How does a nanobody grip a surface built largely of beta strands, where backbone groups need hydrogen-bond partners and hydrophobic side chains lie among charged ones? That is the problem posed by this site on an adhesin from Methanobrevibacter sp. Nothing here is measured: structures and outcomes alike are computed predictions.

Target sequence: MLYIDNDNNITLTRSDNATLELTVKDDGMTYDFSNDLVQFTVKRNTVTETVIFQKTFTAGVILIEPSDTSTLNYTDLVYDVQLIKQGGGVYTVIPPRKFTIAEEVNFNVTG

Starting nanobody: QVQLVESGGGLVQAGGSLRLSCAASGSTSSAVEMGWYRQAPGKQREVVATSADYGYTKYADSVKGRFTISRDNDKNTVDLQMNNLKPEDTADYYCRAFFFVGPNTVEQYWGQGTQVTVSS

Co-folded model of the target and the binder:
Amino acid sequence: MLYIDNDNNITLTRSDNATLELTVKDDGMTYDFSNDLVQFTVKRNTVTETVIFQKTFTAGVILIEPSDTSTLNYTDLVYDVQLIKQGGGVYTVIPPRKFTIAEEVNFNVTG
Amino acid sequence: QVQLVESGGGLVQAGGSLRLSCAASGSTSSAVEMGWYRQAPGKQREVVATSADYGYTKYADSVKGRFTISRDNDKNTVDLQMNNLKPEDTADYYCRAFFFVGPNTVEQYWGQGTQVTVSS
């Protein structure tokens, strides 16, 4: 189960598949970021350098796979989304928010 | 419609100080993040400082210890105190604010910019 609240905190059941779609508006108009590198990054906290996993948006979408979350030792994580323009400018799209792993009751997938 | 208005730019001698201010009008909610970016002629726009909710602040390495960002979420304003200014700080400075308008949906706004010139 994937749940995203109005403050963009994410809860995802461990080992679930999830599809996330991102929409960016610029002054009311949908922004086309197809030529930009847009990265979804998950870490234990905002100060560590260690990335737990990272996804790149393609056609506005990322896929979180069972293997991304199945073996994690921590369930209270953080994520952000950054946009990197051609030529290297870096812009925040979503500042650090909670990424919470809910526990599963079905252990068919182990990682 | 959200509009961002910057103020406080100008000409200052190296070692001097300036305070930039930015106000967001036309929104009924607090911005998720407000920040300052700068662009020198012939260079890409770069982040200077940002202040997000939950106390997350970020500074470019080149300004750490010299610049201080402060934010008033109730007024949707952000200020940048710039101390010990250097000629390398010369640029157009832009305010940026963005808001959550739903799950996985964000909206950003930019000001028109204010010029800072630091002379030696």
């Amino acid at each position: 189960m994937l749940y995203i609240d109005n403050d963009n905190n994410i809860t995802l059941t461990r080992s679930d598949n999830a599809t996330l779609e991102l929409t960016v508006k610029d002054d009311g108009m949908t922004y086309d970021f197809s030529n930009d590198l847009v990265q979804f990054t998950v870490k234990r906290n905002t100060v560590t350098e260690t990335v737990i996993f990272q996804k790149t948006f393609t056609a506005g979408v990322i896929l979180i796979e069972p293997s991304d979350t199945s073996t994690l030792n921590y369930t209270d994580l953080v994520y952000d989304v950054q946009l990197i323009k051609q030529g290297g400018g870096v812009y925040t799209v979503i500042p650090p928010r909670k990424f919470t792993i809910a526990e599963e009751v079905n252990f068919n997938v182990t990682g | 419609q959200v509009q961002l208005v910057e103020s406080g730019g100008g000409l200052v001698q190296a070692g001097g100080s300036l305070r930039l201010s930015c106000a967001a009008s036309g929104s009924t909610s607090s911005a998720v993040e407000m920040g300052w970016y700068r662009q020198a002629p012939g260079k890409q726009r770069e982040v200077v400082a940002t202040s997000a909710d939950y106390g997350y602040t970020k500074y470019a390495d080149s300004v750490k210890g010299r610049f201080t960002i402060s934010r008033d979420n109730d007024k949707n304003t952000v200020d940048l105190q710039m101390n010990n200014l250097k000629p390398e700080d010369t640029a157009d400075y832009y305010c940026r604010a963005f808001f959550f308008v739903g799950p996985n949906t964000v909206e950003q706004y930019w000001g028109q910019g204010t010029q800072v010139t630091v002379s030696s």

Numbering runs sequentially along each chain, not by an antibody scheme. Edited residues are the binder's, and the partners they touch are the target's. Each candidate is made from the best design so far, called the parent.

## Candidate 1

Binder Tyr54 touches target Asp7 and Arg97, Arg96 hydrogen-bonds to Thr92's backbone, and Tyr109 rests on Asp27. What does p.Tyr54Asn/p.Arg96Asn/p.Tyr109Gln do?

Predicted affinity is lower. Asn54 and Gln109 only graze the target, and Asn96 has no stable partner. The smaller side chains probably lack reach.

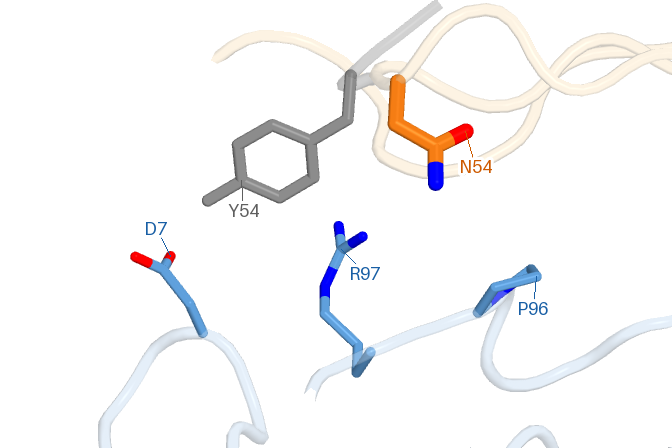
Edit p.Tyr54Asn, with the old side chain gray, the new one orange, and target Asp7, Pro96 and Arg97 blue. In every panel, a dashed line is a polar contact in that particular model; the text counts only contacts that most of the models share.

## Candidate 2

Val32 touches Pro95, Thr105 touches Thr23, and Gln108 lies against Asp26 while pairing backbones with Lys25 and Asp27. How does p.Val32Tyr/p.Thr105Asp/p.Gln108Tyr fare?

It comes out far behind in the prediction. No reliable complex emerges, so contacts cannot explain why.

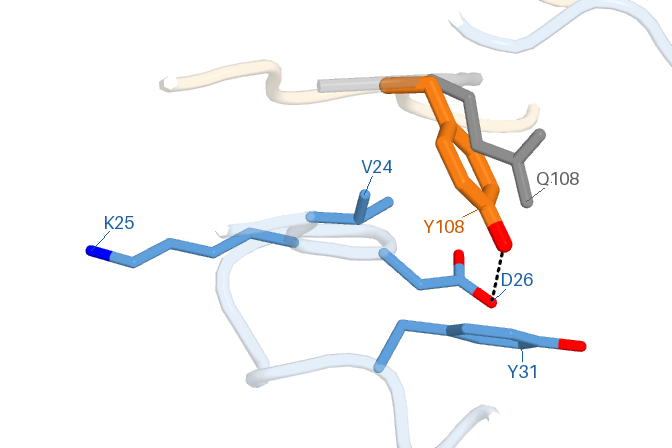
Edit p.Gln108Tyr with target Val24, Lys25 and Asp26.

## Candidate 3

Asn104 hydrogen-bonds to Glu21's backbone, while its own backbone bonds to Asn8 and Thr23. What follows from p.Asn104Leu?

Predicted binding is improved, and this becomes the parent. Leucine gives up the Glu21 bond, keeps the others, and nestles against Ile4, Leu20 and Glu21. Burying hydrophobic surface probably outweighs the lost bond.

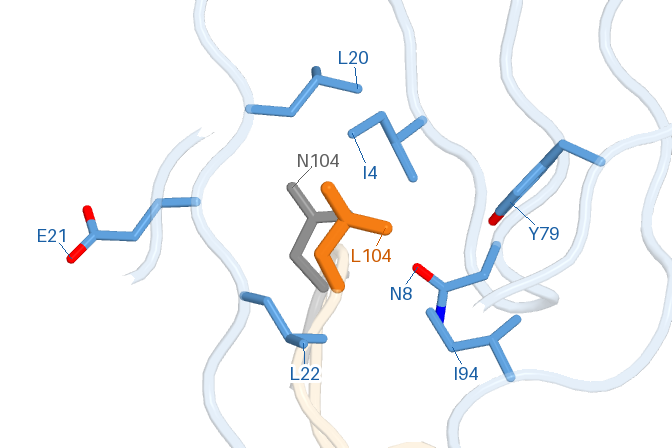
Edit p.Asn104Leu with target Ile4, Leu20 and Glu21.

## Candidate 4

Tyr54 now skims Asp7 and Arg97, and Leu104 sits against Ile4, Leu20 and Glu21. Where does p.Tyr54Ala/p.Leu104Tyr land?

Behind the parent, in the prediction. Ala54 has no lasting contact, while Tyr104 also reaches Ile10, Leu22, Tyr79 and Ile94. Binder Gly102 loses its bond to target Asn8, so the ring may displace the loop.

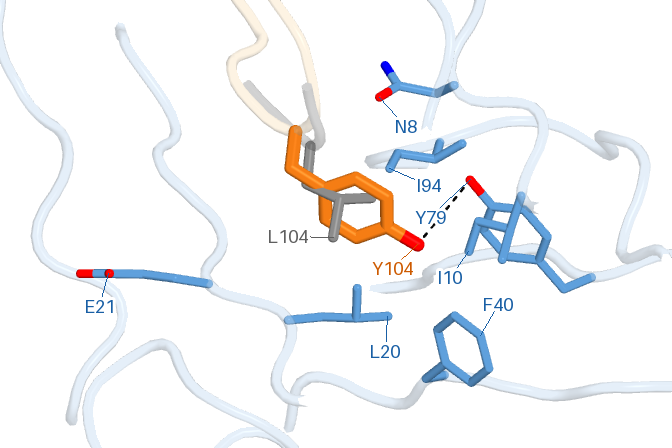
Edit p.Leu104Tyr with target Ile10, Leu20, Tyr79 and Ile94.

## Candidate 5

Phe100 contacts Asp7, Asn8, Ile94 and Arg97; Gln108 runs alongside Lys25 to Asp27. What about p.Phe100Tyr/p.Gln108Leu?

Predicted affinity is much lower. Tyr100 hydrogen-bonds to Arg97 but leaves Ile94, and Leu108 meets Val24 but loses Asp26 and Asp27. Binder Asp53's salt bridge to target Arg97 also breaks. Either edit could be unsettling the fit.

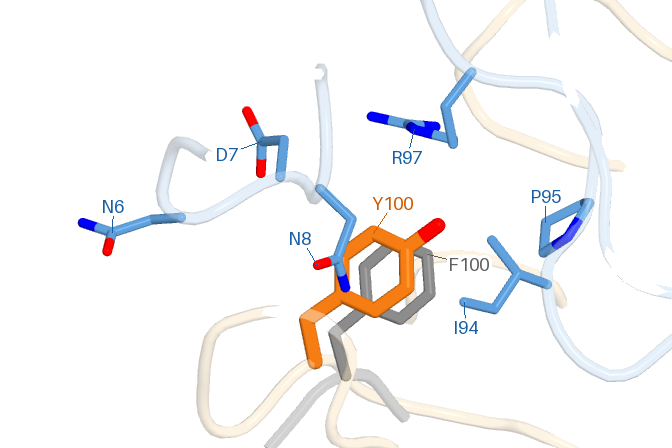
Edit p.Phe100Tyr with target Asp7, Ile94 and Arg97.

## Candidate 6

Pro103 touches Ile4; Glu107 touches Lys25 and bonds to Gly28's backbone. What does p.Pro103Ile/p.Glu107Asp change?

Predicted affinity is higher, and both edits carry forward. Ile103 still meets Ile4, while Asp107 adds a bond to Asp27's backbone. The shorter acid may suit this target loop, though removing proline could also help.

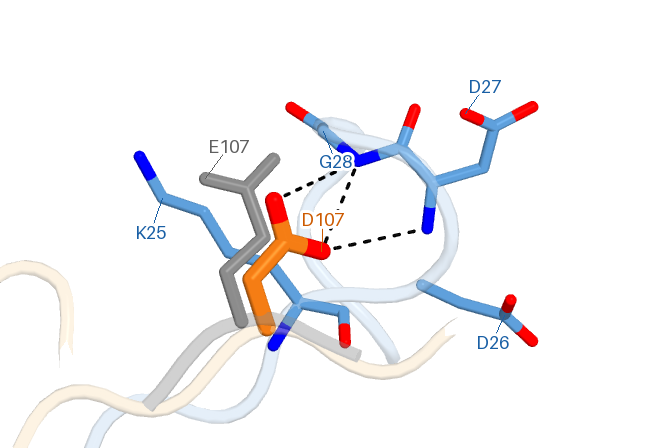
Edit p.Glu107Asp with target Lys25, Asp27 and Gly28.

## Candidate 7

Val32 meets Pro95, Leu104 meets Ile4, Leu20 and Glu21, and Thr105 meets Thr23. How does p.Val32Tyr/p.Leu104Ile/p.Thr105Ile compare?

Predicted binding is greatly reduced, with no dependable placement of the binder. Candidate 2 shares Tyr32, making its bulk a suspect, though it is never tested alone.

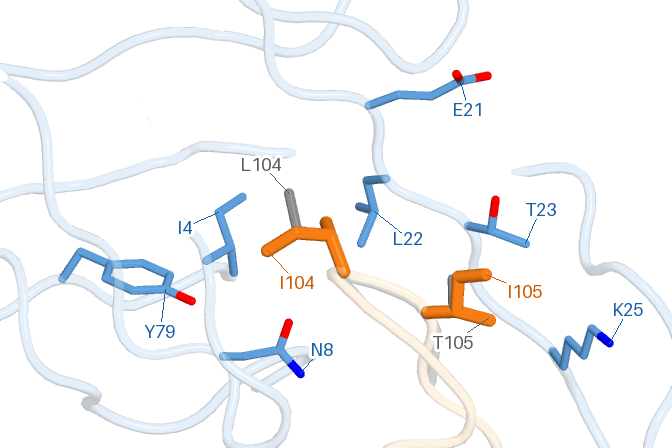
Edits p.Leu104Ile/p.Thr105Ile with target Ile4, Glu21 and Thr23.

## Candidate 8

Glu33 lies against Thr92, and Gln108 against Asp26. What is the effect of p.Glu33Leu/p.Gln108Asp?

The pair is predicted to impair binding. Leu33 still touches Thr92, and Asp108 keeps its backbone pairing but leaves Asp26, perhaps because like charges repel. Binder Tyr54 also loses its contacts.

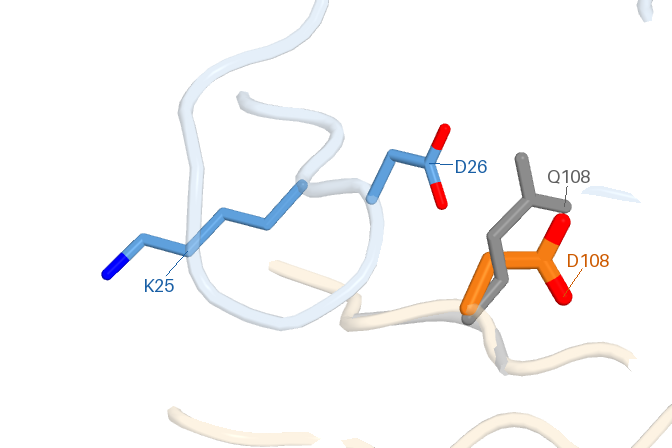
Edit p.Gln108Asp with target Lys25 and Asp26.

## Candidate 9

Ser29 has no regular partner, Tyr54 engages Asp7 and Arg97, and Phe98 covers Thr92, Val93 and Pro95. How does p.Ser29Leu/p.Tyr54Asp/p.Phe98Ile fare?

It comes out ahead in the prediction and becomes the parent. Of the new residues, only Ile98 holds a contact, with Thr92. However, binder Glu33, Gln44 and Gly102 gain hydrogen bonds, and binder Asp53 no longer sits near the like-charged target Asp7. The benefit may be indirect, and no single edit can claim it.

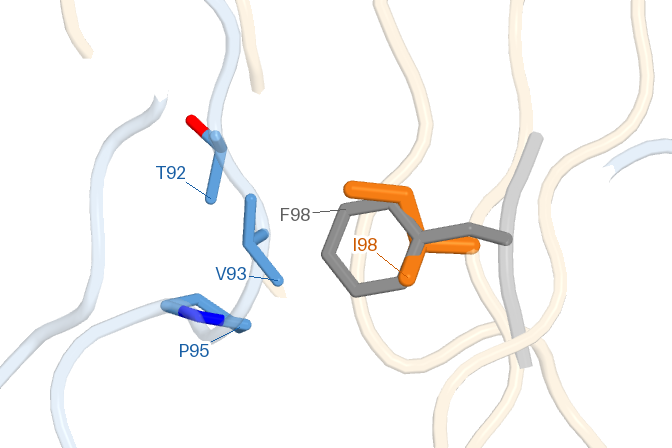
Edit p.Phe98Ile with target Thr92, Val93 and Pro95.

## Candidate 10

Ile103 leans on Ile4. What does p.Ile103Arg do?

Predicted binding is essentially unchanged, so the parent stays. Arginine also leans on Ile4 and bonds to its backbone, suggesting that this position tolerates quite different side chains.

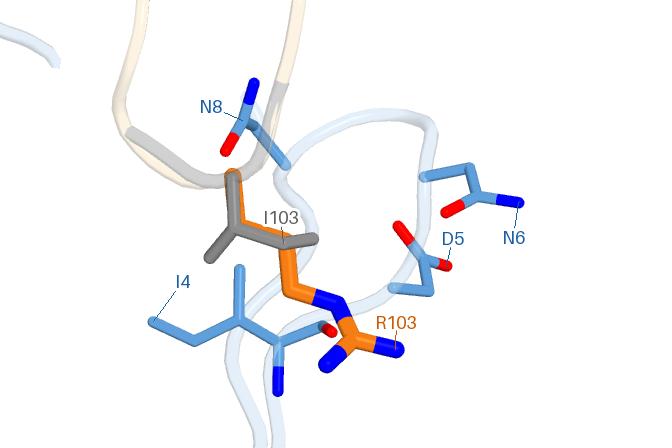
Edit p.Ile103Arg with target Ile4, Asp5 and Asn6.

## Candidate 11

Ile98 rests on Thr92. What follows from p.Ile98Pro?

Predicted affinity is lower. Pro98 only brushes Thr92 and Val93, and binder Val106 loses target Val24. Proline, rigid and lacking a backbone NH, may distort the base of the binder's CDR3 loop.

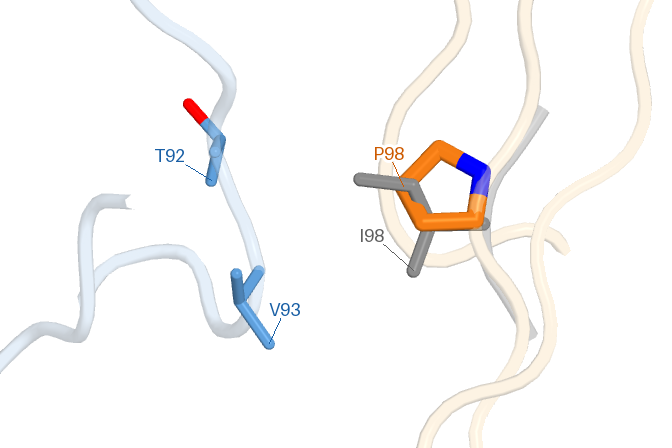
Edit p.Ile98Pro with target Thr92 and Val93.

## Candidate 12

Ile103 and Leu104 share Ile4, Leu104 also reaches Leu20, and Asp107 bonds to Asp27 and Gly28. Where does p.Ile103Pro/p.Leu104Asn/p.Asp107His land?

The prediction puts it far behind. Pro103 touches Ile4 and Asn6, Asn104 trades its hydrophobic contacts for the Glu21 bond, and His107 keeps only Lys25. Undoing the gains of candidates 3 and 6 is the likely cause.

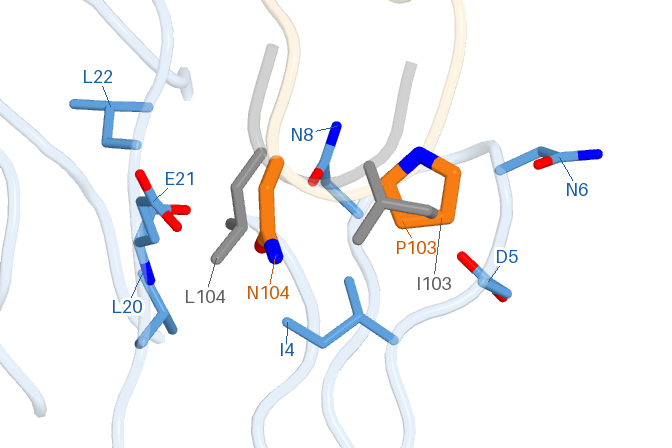
Edits p.Ile103Pro/p.Leu104Asn with target Ile4, Leu20 and Glu21.

## Candidate 13

Tyr109 lies over Asp27. How does p.Tyr109Phe compare?

The prediction puts it about level, and the parent is kept. Phenylalanine makes the same contact, so the hydroxyl seems dispensable.

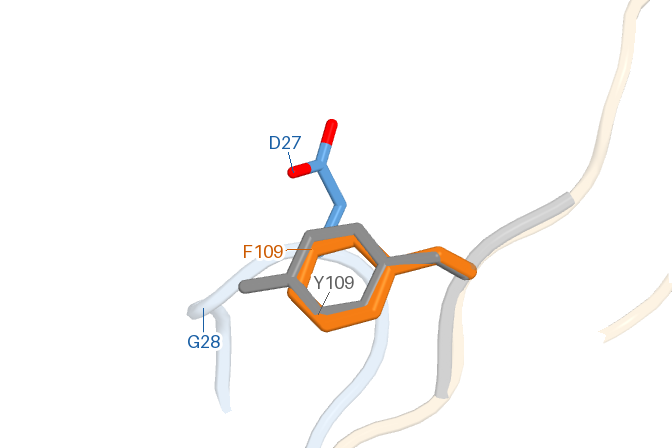
Edit p.Tyr109Phe with target Asp27 and Gly28.

## Candidate 14

Ile98 touches Thr92, while Phe100 spans Asp7, Asn8, Ile94, Pro95 and Arg97. What about p.Ile98Pro/p.Phe100Arg?

Predicted binding is sharply reduced. Pro98 makes only faint contacts, and Arg100 turns to Asn6, abandoning Ile94, Pro95 and Arg97. The drop exceeds that for proline alone, suggesting that the phenyl ring matters.

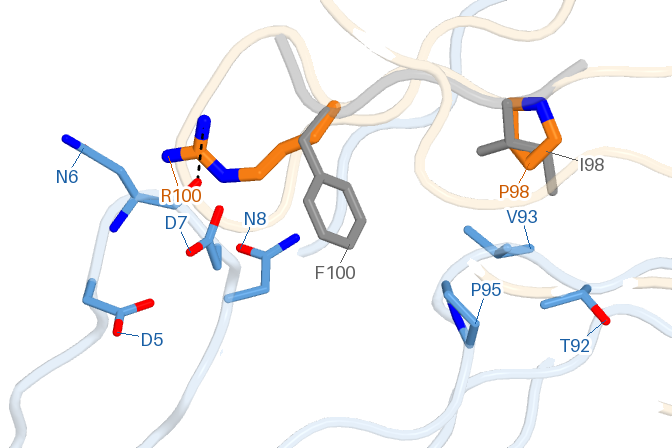
Edits p.Ile98Pro/p.Phe100Arg with target Asn6, Asp7, Thr92 and Pro95.

## Candidate 15

Val32 sits on Pro95. What does p.Val32Gln do?

Predicted affinity is about the same, and valine stays. Glutamine merely skims Pro95 and Arg97, so close packing here appears optional.

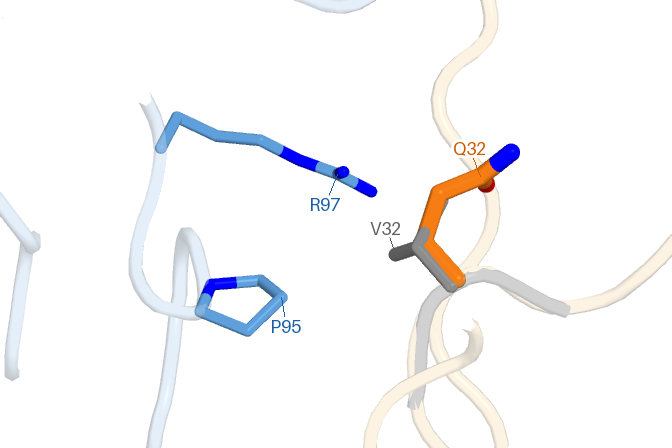
Edit p.Val32Gln with target Pro95 and Arg97.

## Candidate 16

Leu104 contacts Ile4, Leu20 and Glu21, and Gln108 contacts Asp26. How does p.Leu104Tyr/p.Gln108His fare?

It is predicted to impair binding. His108 retains glutamine's contacts and adds a bond to Lys25, while Tyr104 extends to Tyr79 and Ile94. As in candidate 4, the ring may be too bulky, but neither case isolates it.

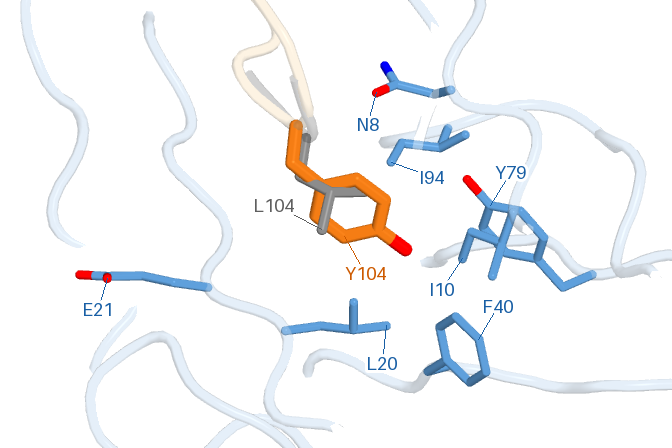
Edit p.Leu104Tyr with target Asn8, Leu20, Tyr79 and Ile94.

## Candidate 17

Tyr56 touches Thr46 and Pro96. What is the effect of p.Tyr56Thr?

Predicted binding is practically unchanged, and the parent remains. Threonine loses both contacts, which suggests that they contribute little.

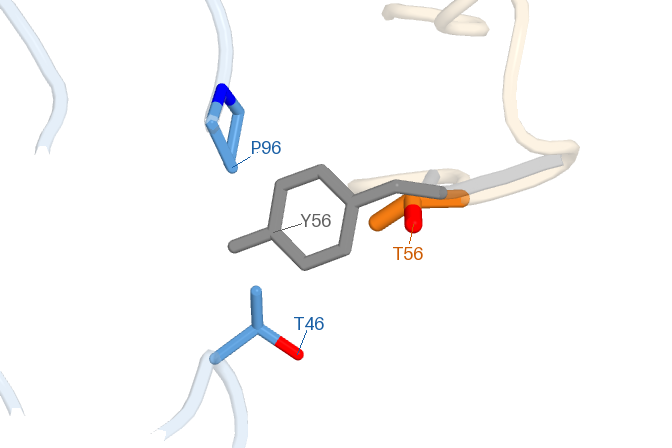
Edit p.Tyr56Thr with target Thr46 and Pro96.

## Candidate 18

Leu104 lies against Ile4, Leu20 and Glu21, and Thr105 against Thr23. What follows from p.Leu104Gln/p.Thr105Ser?

Predicted affinity is far lower. The binder docks differently: Gln104 pairs backbones with Glu21 instead of Thr23, and Ser105 grazes Leu2, Ile4 and Thr19. Without a hydrophobic anchor, the strand may slip out of register.

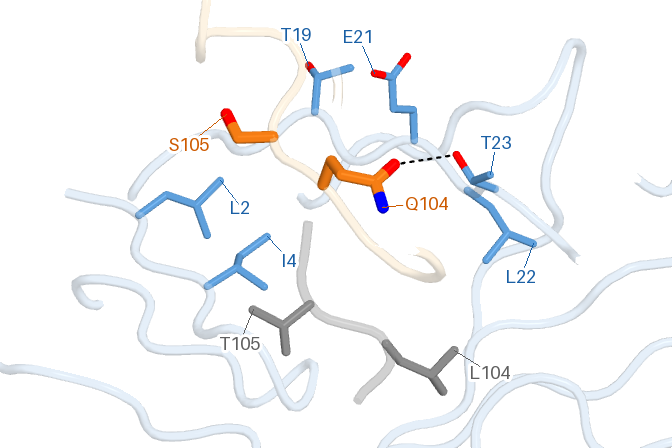
Edits p.Leu104Gln/p.Thr105Ser, with the old binder overlaid on the new pose, beside target Ile4, Glu21 and Thr23.

## Candidate 19

Val32 meets Pro95, and Ile103 meets Ile4. Where does p.Val32Ala/p.Ile103Pro land?

It comes out behind in the prediction. Ala32 loses its partner, while Pro103 keeps Ile4. Binder Val106 loses target Val93, a contact gained in candidate 6, hinting that proline constrains the loop.

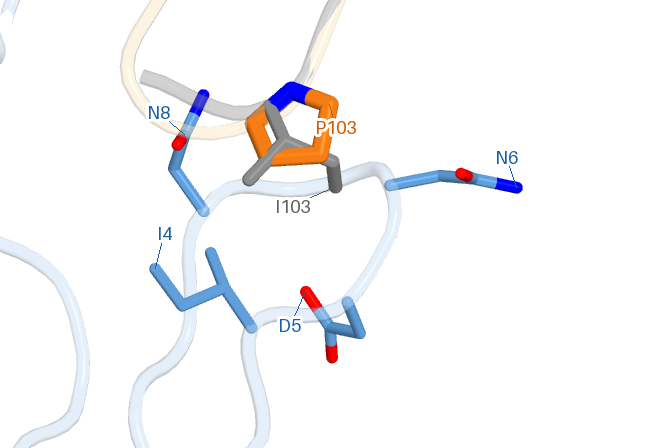
Edit p.Ile103Pro with target Ile4, Asn6 and Asn8.

## What the target wants

The best design is candidate 9, which carries p.Ser29Leu/p.Tyr54Asp/p.Phe98Ile/p.Pro103Ile/p.Asn104Leu/p.Glu107Asp. It comes out far ahead of the start in the prediction, with a confidently modelled interface.

Final nanobody: QVQLVESGGGLVQAGGSLRLSCAASGSTLSAVEMGWYRQAPGKQREVVATSADDGYTKYADSVKGRFTISRDNDKNTVDLQMNNLKPEDTADYYCRAIFFVGILTVDQYWGQGTQVTVSS

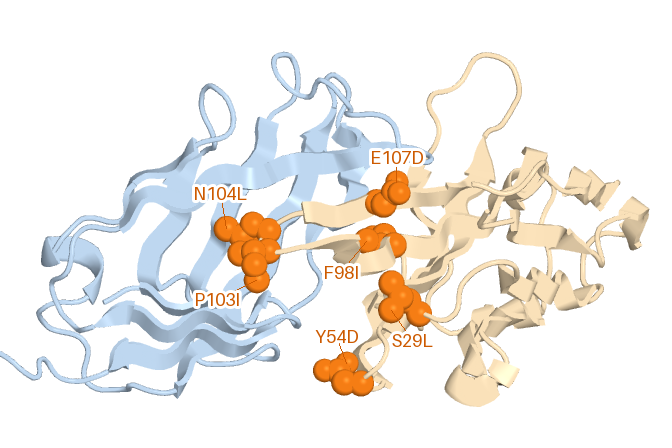
The final complex, with the target pale blue, the binder pale orange, and side chains that differ from the start as orange spheres.

The predictions favor a CDR3 that pairs like an extra strand, joining the backbones of binder residues 104, 106 and 108 to target Thr23, Lys25 and Asp27. The clearest side-chain preference is leucine at 104, against target Ile4 and Leu20. Combined edits also point, less firmly, to a plain phenyl ring at 100, a short acid at 107 and glutamine at 108. Isoleucine serves at 98 and 103, with arginine equally acceptable at 103, and positions 56 and 109 allow some latitude.

The predictions disfavor proline at 98 and, on weaker evidence, proline at 103, tyrosine at 32, polar or aromatic residues at 104, and replacing binder Thr105. They tend to reward a well-seated strand with a snug hydrophobic anchor more than extra contacts.